The target is a cupin domain-containing protein from an unclassified Streptomyces, possibly a single domain of it: MEAYEHHFEPGRGERGWFEHPGEDFLYVLEGEILLEVEGEEPLALRAGQSAHHRGEVPHRCRLGGPDGARTLLVIAGS

The starting binder is a nanobody: QVQLQESGGGLVQAGGSLRLSCAKSGRTVRIYAMGWFRQAPGKEREFVAAISGRGLITNYADSVKGRFTILRDKGMNTAYLQMNSLEPEDTAVYYCAATTAPRWSRDKFNFWGQGTQVTVSS

Predicted structure:
Amino acid sequence: MEAYEHHFEPGRGERGWFEHPGEDFLYVLEGEILLEVEGEEPLALRAGQSAHHRGEVPHRCRLGGPDGARTLLVIAGS
Amino acid sequence: QVQLQESGGGLVQAGGSLRLSCAKSGRTVRIYAMGWFRQAPGKEREFVAAISGRGLITNYADSVKGRFTILRDKGMNTAYLQMNSLEPEDTAVYYCAATTAPRWSRDKFNFWGQGTQVTVSS
Repeated sequence: MEAYEHHFEPGRGERGWFEHPGEDFLYVLEGEILLEVEGEEPLALRAGQSAHHRGEVPHRCRLGGPDGARTLLVIAGS
Repeated sequence: QVQLQESGGGLVQAGGSLRLSCAKSGRTVRIYAMGWFRQAPGKEREFVAAISGRGLITNYADSVKGRFTILRDKGMNTAYLQMNSLEPEDTAVYYCAATTAPRWSRDKFNFWGQGTQVTVSS
């Protein structure tokens, strides 16, 4: 099990898509995030909200609001 | 217009399980997510769980994580809520919901069922 804290700042470019083995639990610590998973419409998450998705499907996060954001990503097994 | 109909509610003892179903009918409209909400007497309606259109994204309220599982069968236009380890605090009217919003969130559901009662006795 691995855990990462990510920081998102306004004015940064888009990141590429990610994929990896395992299951992802995404939790928003601060701000608003758009969670994009290939094949789905984007999900907006605000602070205190979370979502789960498979890591093997291409995914990424980008800012959902005008301010910065912070997330906790937990990756479990494969 | 989209019609949502819940079923599967009832009376169950604490520690028990129930499975709710929500069938979508009416005119074809693309649904980007389906979800479940609940409202206990004297409380505001609260989010329980949601699942995306292809089922690749799920999210849950903290109070139900690990006990409830949301599922969807796109071929049958049906969403399910499997509720395990039920507690008296889970007693509420459970509503199925759907959204046609292309950028969805747990606050933006615009189609609602009429609700099904779940009662958990101690």

The site centers on the target's strands and loops from Glu32 to Arg54. At the start, the binder's CDR2 gathers around target Glu40, while its CDR3 lies along target Glu41 to Arg46. Numbering runs sequentially along each chain and follows no antibody scheme.

All structures and changes in binding here come from computation, not measurement. Each candidate is made from and compared with the parent, the best design so far, and only improvements are carried forward.

## Candidate 1: R54S and L56G

Problem: Is the variant with R54S and L56G, both in CDR2, predicted to bind the target more poorly than the parent?

Solution: Yes, far more poorly, and no reliable complex emerges. In the parent, binder Arg54 rests against target Gly39 and Glu40, and binder Leu56 against target Val37 and Glu40. Serine and glycine probably leave too little side chain to cover this surface, though the pair cannot show which loss matters.

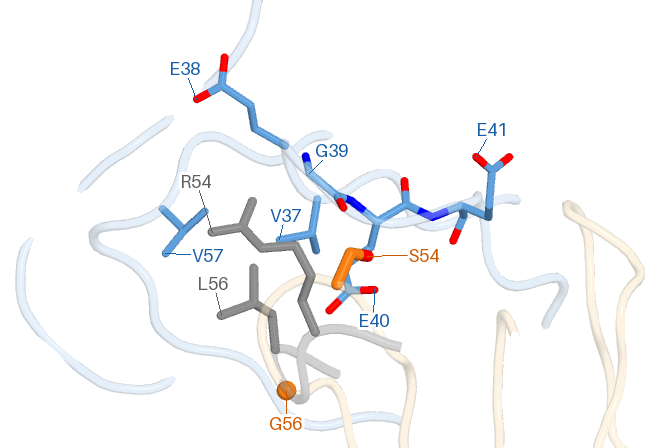
R54S and L56G, laid onto the parent's pose near target Val37, Gly39 and Glu40, with old side chains gray, new ones orange and target residues blue. Throughout, dashed lines are the polar contacts of just the one model drawn; the text goes by what most predictions agree on, which may be fewer bonds.

## Candidate 2: R106Q

Problem: Is R106Q, in CDR3, predicted to be an improvement on the parent?

Solution: Yes, an improvement, and it becomes the parent. Arginine and glutamine both lie against target Gln49, and the binder's framework Lys65 gains a contact with target Phe25. Shedding a positive charge near target Arg46 may help, but the contacts do not establish the cause.

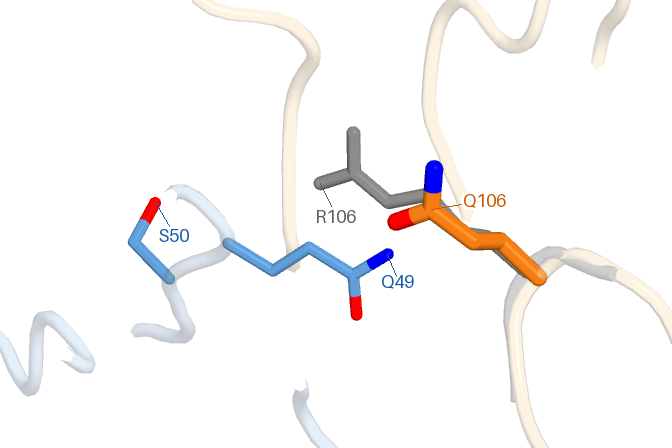
R106Q beside target Gln49 and Ser50.

## Candidate 3: T58H

Problem: Suppose T58H were present in CDR2. Would the modelled binding be poorer?

Solution: Yes, poorer. Binder residue 58 makes a backbone-to-backbone hydrogen bond with target His52 both before and after, so the contacts leave the decline unexplained. Threonine's branched side chain generally favors an extended backbone, which may suit this pairing with a target strand.

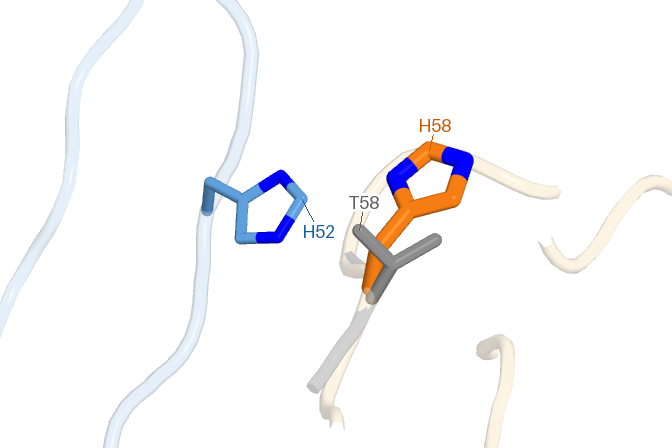
T58H beside target His52.

## Candidate 4: L56S and T58S

Problem: Is predicted binding preserved, improved or reduced following L56S and T58S?

Solution: Reduced. Binder Ser56 adds a hydrogen bond to target Glu40 but gives up leucine's contact with target Val37, while binder Ser58 keeps the backbone bond to target His52. The new polar bond may not repay the lost hydrophobic packing, although either substitution could be responsible.

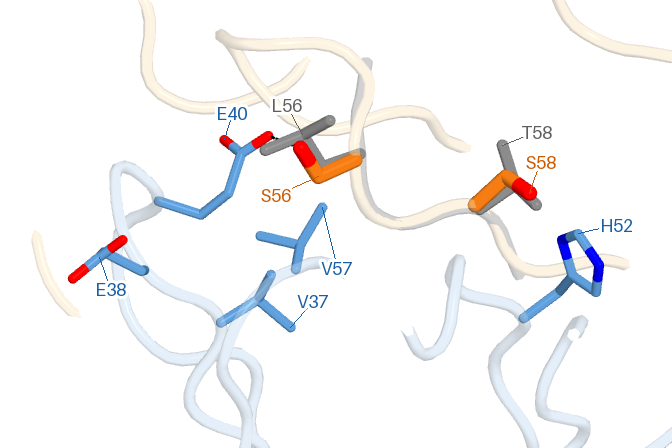
L56S and T58S near target Val37, Glu40 and His52.

## Candidate 5: N59H

Problem: Is the N59H variant, altered in CDR2, expected to be a poorer binder than the parent?

Solution: No, a better one, and it becomes the parent. Asparagine touches only target Ala51, whereas histidine reaches target Leu43, Leu45 and Gln49 and hydrogen-bonds to the backbone of Ser50. Covering the leucines plausibly outweighs the loss of binder Lys65's contact with target Phe25.

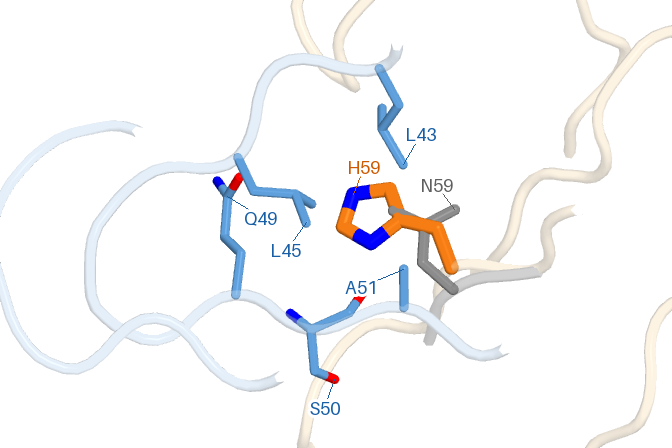
N59H among target Leu43, Leu45, Gln49, Ser50 and Ala51.

## Candidate 6: R103L

Problem: Does R103L, in CDR3, improve on the parent's predicted binding?

Solution: No, it is a large step backward, with no dependable binding arrangement. The parent's Arg103 lies against target Leu34 and hydrogen-bonds to the backbone of target Gly64. Leucine offers hydrophobic surface but lacks the reach and the polar tip, which this position seems to need.

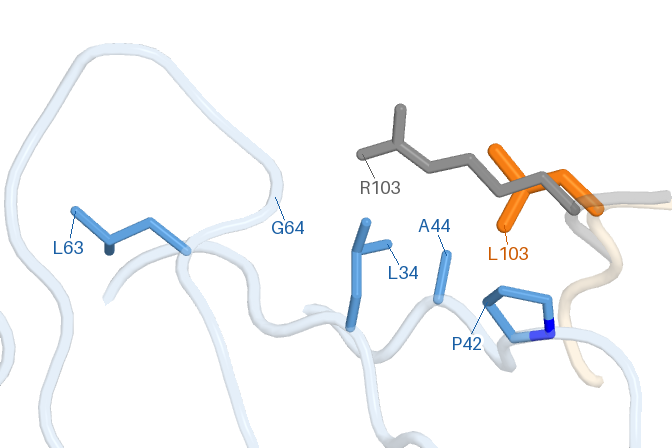
R103L near target Leu34 and Gly64.

## Candidate 7: W104V

Problem: Suppose CDR3 carried W104V. Would the nanobody be a poorer binder in the prediction?

Solution: Yes, a much poorer one that cannot be placed with confidence. Binder Trp104 covers target Glu41 and Leu43, hydrogen-bonds to the Glu41 backbone, and pairs its own backbone with target Pro42 and Ala44. Valine has neither the broad ring nor its hydrogen-bond donor, so CDR3 probably loses an anchor.

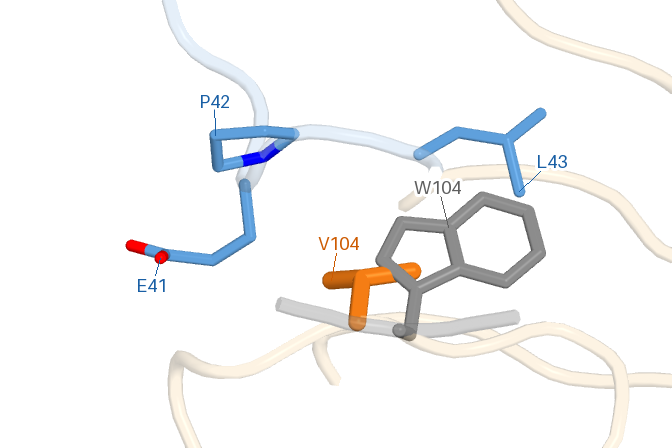
W104V, laid onto the parent's pose beside target Glu41, Pro42 and Leu43.

## Candidate 8: S52W

Problem: Following S52W in CDR2, is computed binding preserved, improved or reduced?

Solution: Greatly reduced, and the position on the target becomes uncertain. Binder Ser52 touches and hydrogen-bonds to target Glu40, which also receives backbone hydrogen bonds from binder residues 53 to 56. Tryptophan removes the hydroxyl and probably crowds this snug cradle.

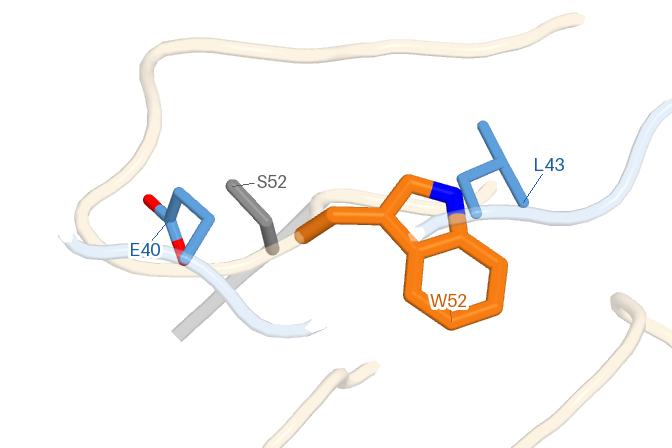
S52W, laid onto the parent's pose near target Glu40 and Leu43.

## Candidate 9: L56G

Problem: Is a variant with L56G alone predicted to bind more poorly than the parent?

Solution: Yes, far more poorly, without a convincing complex. In this parent, binder Leu56 nestles against target Val37, Glu40 and Val57. Glycine removes that packing and may loosen the loop. This substitution by itself could therefore account for the result of candidate 1.

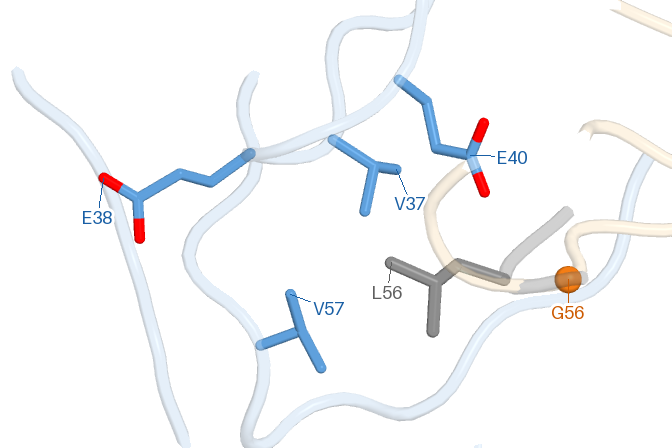
L56G, laid onto the parent's pose near target Val37, Glu40 and Val57.

## Candidate 10: H59L and P102R

Problem: Are H59L in CDR2 and P102R in CDR3 together expected to improve on the parent?

Solution: Yes, and both pass into the new parent. Binder Leu59 trades histidine's wider contacts and hydrogen bond for a hydrophobic fit against target Leu43 and Ala51. Binder residue 102 only grazes target Glu41 and Pro42, whether proline or arginine. The hydrogen bond to target Gln49 shifts from binder Gln106 to Asp107. Leucine suits its nonpolar neighbors, and arginine may suit the acidic surroundings, but neither can be credited alone.

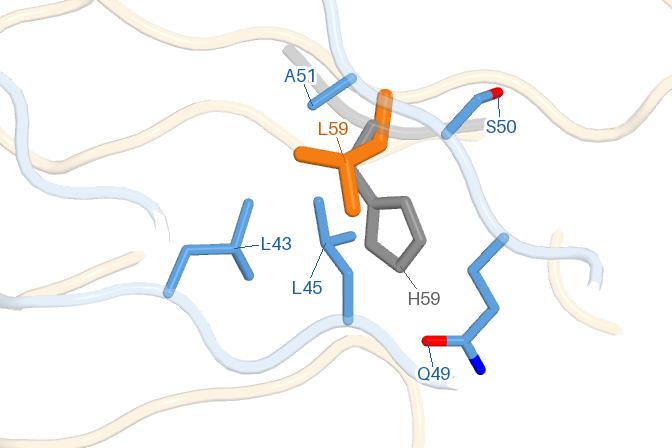
H59L among target Leu43, Leu45, Gln49, Ser50 and Ala51.

## Candidate 11: S52N

Problem: If S52N were present, would the predicted binding be poorer?

Solution: Yes, far poorer, with no trustworthy placement. Asparagine can donate hydrogen bonds and is only modestly larger than serine, yet it does not stand in for binder Ser52 at target Glu40. Taken with S52W, this suggests that size and exact geometry matter more than polarity alone.

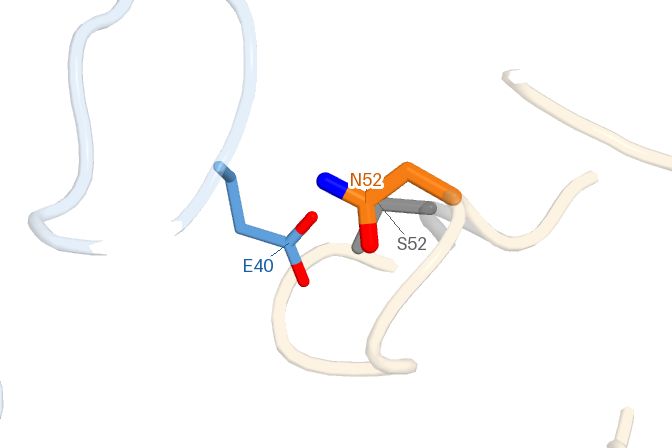
S52N beside target Glu40.

## Candidate 12: G55L and L56F

Problem: Do G55L and L56F preserve, improve or reduce the modelled binding?

Solution: They reduce it sharply, leaving the complex ill-defined. The parent's Gly55 and Leu56 both bond to target Glu40 through their backbones, and Leu56 also meets target Val37 and Val57. Leucine at 55 may strain the turn, or phenylalanine may fit the valines badly; the two effects cannot be separated.

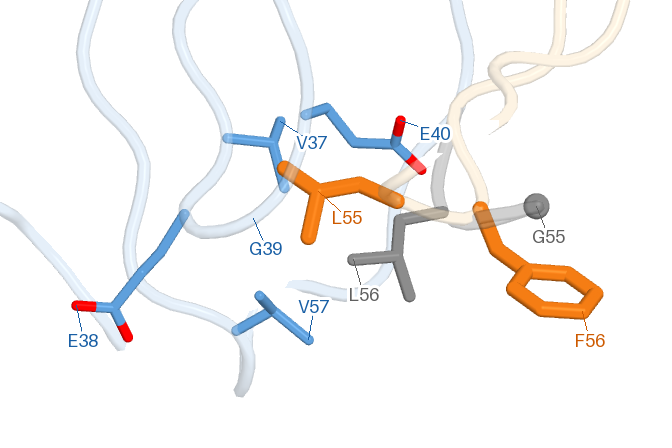
G55L and L56F, laid onto the parent's pose near target Val37, Glu40 and Val57.

## Candidate 13: G53V

Problem: Is the G53V variant, altered in CDR2, a poorer binder than the parent in the prediction?

Solution: No, an equivalent one, so the parent stays. Binder Gly53 makes a backbone hydrogen bond to target Glu40, whereas valine only brushes that residue. The neighboring bonds apparently suffice to hold the glutamate.

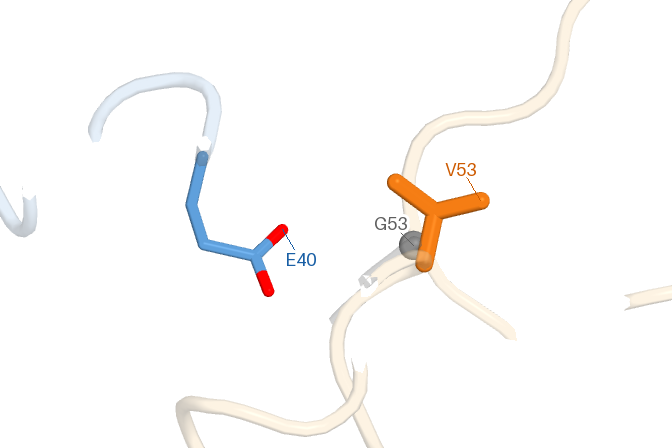
G53V beside target Glu40.

## Candidate 14: L59N

Problem: Is L59N, which restores the starting residue, predicted to improve on the parent?

Solution: No, it is a step backward. Binder Asn59 keeps the contact with target Ala51 but loses the one with target Leu43. This single change shows leucine is favored over asparagine here, probably because it covers more hydrophobic surface. It does not settle leucine against histidine.

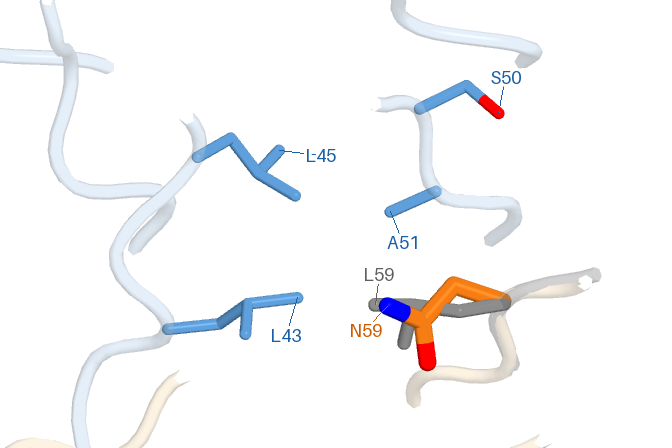
L59N near target Leu43 and Ala51.

## Candidate 15: R54N

Problem: Suppose R54N were present. Would the nanobody be expected to bind more poorly?

Solution: No, about as well as before, and the parent is kept. Binder Asn54 swaps arginine's packing against target Gly39 and Glu40 for a hydrogen bond to the Gly39 backbone. Its own backbone still bonds to Glu40, so the positive charge seems dispensable despite the acidic target loop.

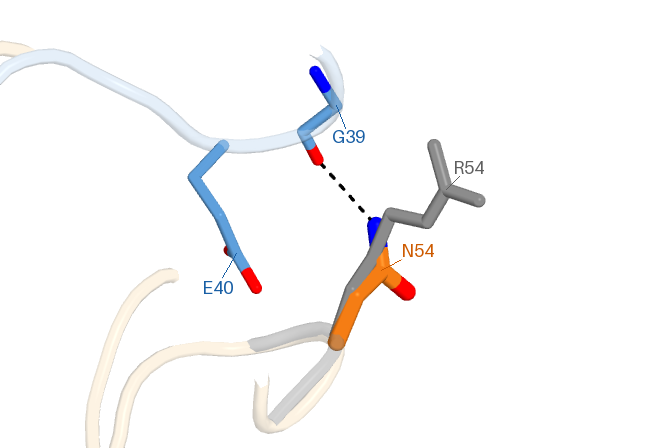
R54N beside target Gly39 and Glu40.

## Candidate 16: W104R

Problem: Is predicted binding preserved, improved or reduced following W104R?

Solution: Greatly reduced. Binder Arg104 merely skims target Pro42, Leu43 and Ala44, losing tryptophan's packing and hydrogen bonds. Binder Arg103 also loses target Leu34 and its salt bridge to target Glu32, and binder Lys65 loses its bond to target Ser50. New contacts from binder Phe47, Ile57 and Leu59 do not compensate. As with valine, the missing flat ring is the likely cause.

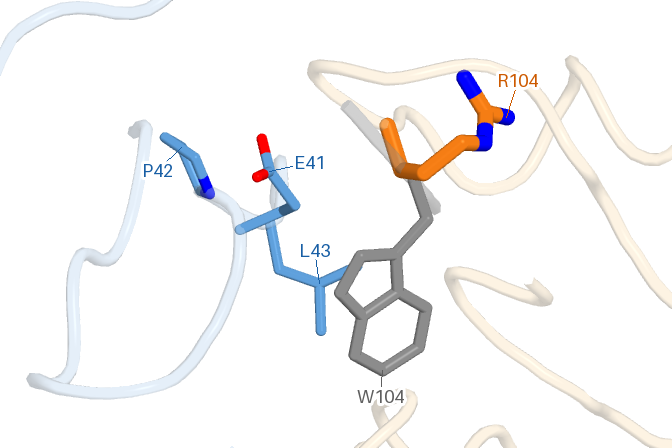
W104R beside target Glu41, Pro42 and Leu43.

## Candidate 17: L59R

Problem: Is the L59R variant modelled as a poorer binder than the parent?

Solution: Yes, a poorer one. Binder Arg59 keeps target Leu43 and Ala51, adds Leu45, Gln49 and Ser50, and hydrogen-bonds to the Ser50 backbone. Binder Arg54 also gains a bond to target Gly39. However, binder Gln106 and Asp107 lose their contacts with target Gln49. The long, charged side chain may intrude on CDR3 and suit the hydrophobic patch less well, despite touching more of the target.

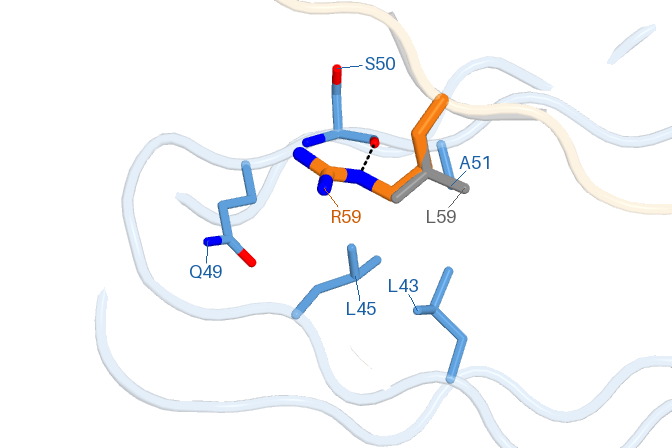
L59R among target Leu43, Leu45, Gln49, Ser50 and Ala51.

## Candidate 18: L59N and R103Y

Problem: Would L59N together with R103Y be a predicted improvement on the parent?

Solution: No, a large step backward. Binder Asn59 again loses target Leu43, which binder Ile57 now touches. Binder Tyr103 keeps target Leu34, adds Pro42 and hydrogen-bonds to Arg62, but forfeits the salt bridge to Glu32 and the bond to Gly64. The decline exceeds that of L59N alone, suggesting that tyrosine's new contacts do not replace arginine's.

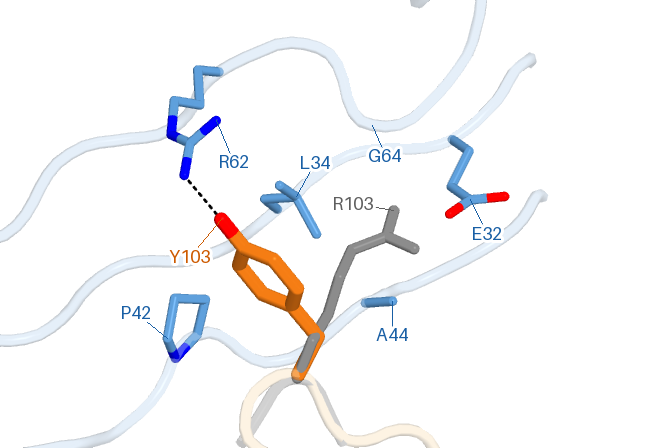
R103Y among target Glu32, Leu34, Pro42, Arg62 and Gly64.

## Candidate 19: S52R and G53N

Problem: Suppose S52R and G53N were both present. Would the computed binding be poorer?

Solution: Yes, far poorer, and no credible complex forms. Both of the parent's residues hydrogen-bond to target Glu40. Arginine complements that charge but probably lacks room. The earlier results at binder positions 52 and 53 point toward S52R as the cause, though neither substitution is tested alone.

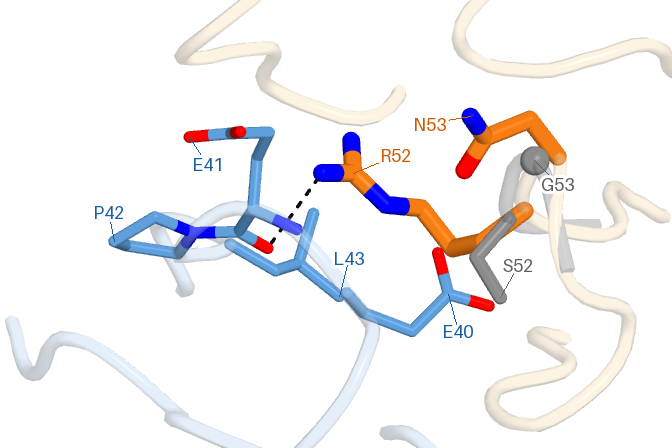
S52R and G53N near target Glu40, Glu41, Pro42 and Leu43.

## What the predictions favor

The best design is candidate 10, which differs from the start by N59L, P102R and R106Q. It has a confidently modelled interface and is predicted to bind far better than the starting nanobody: QVQLQESGGGLVQAGGSLRLSCAKSGRTVRIYAMGWFRQAPGKEREFVAAISGRGLITLYADSVKGRFTILRDKGMNTAYLQMNSLEPEDTAVYYCAATTARRWSQDKFNFWGQGTQVTVSS

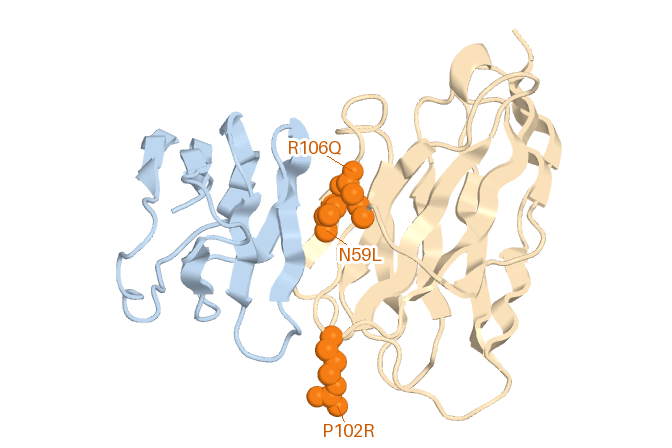
The final complex, with the target pale blue, the binder pale orange and the side chains that differ from the start shown as orange spheres.

In CDR2, the predictions favor a compact cradle for target Glu40, built from binder Ser52 and the loop's backbone. Binder Leu56 supplies hydrophobic packing against target Val37 and Val57, Thr58 pairs with the target strand at His52, and a medium-sized nonpolar Leu59 covers target Leu43 and Ala51. Binder positions 53 and 54 are more forgiving, accepting valine and asparagine respectively.

In CDR3, they favor the broad ring of Trp104 over target Glu41 and Leu43, and the long, positive Arg103 reaching target Glu32, Leu34 and Gly64. Neutral glutamine is preferred to arginine at binder position 106, beside target Gln49, while binder Asp107 pairs with target Arg46. The contribution of binder Arg102 remains unresolved.

The predictions argue against enlarging binder Ser52, stripping the side chain from Leu56, replacing Arg103 or Trp104, and placing histidine at 58 or asparagine or arginine at 59. On this target, extra contacts seem to help only when they suit the local chemistry and leave the existing anchors in place.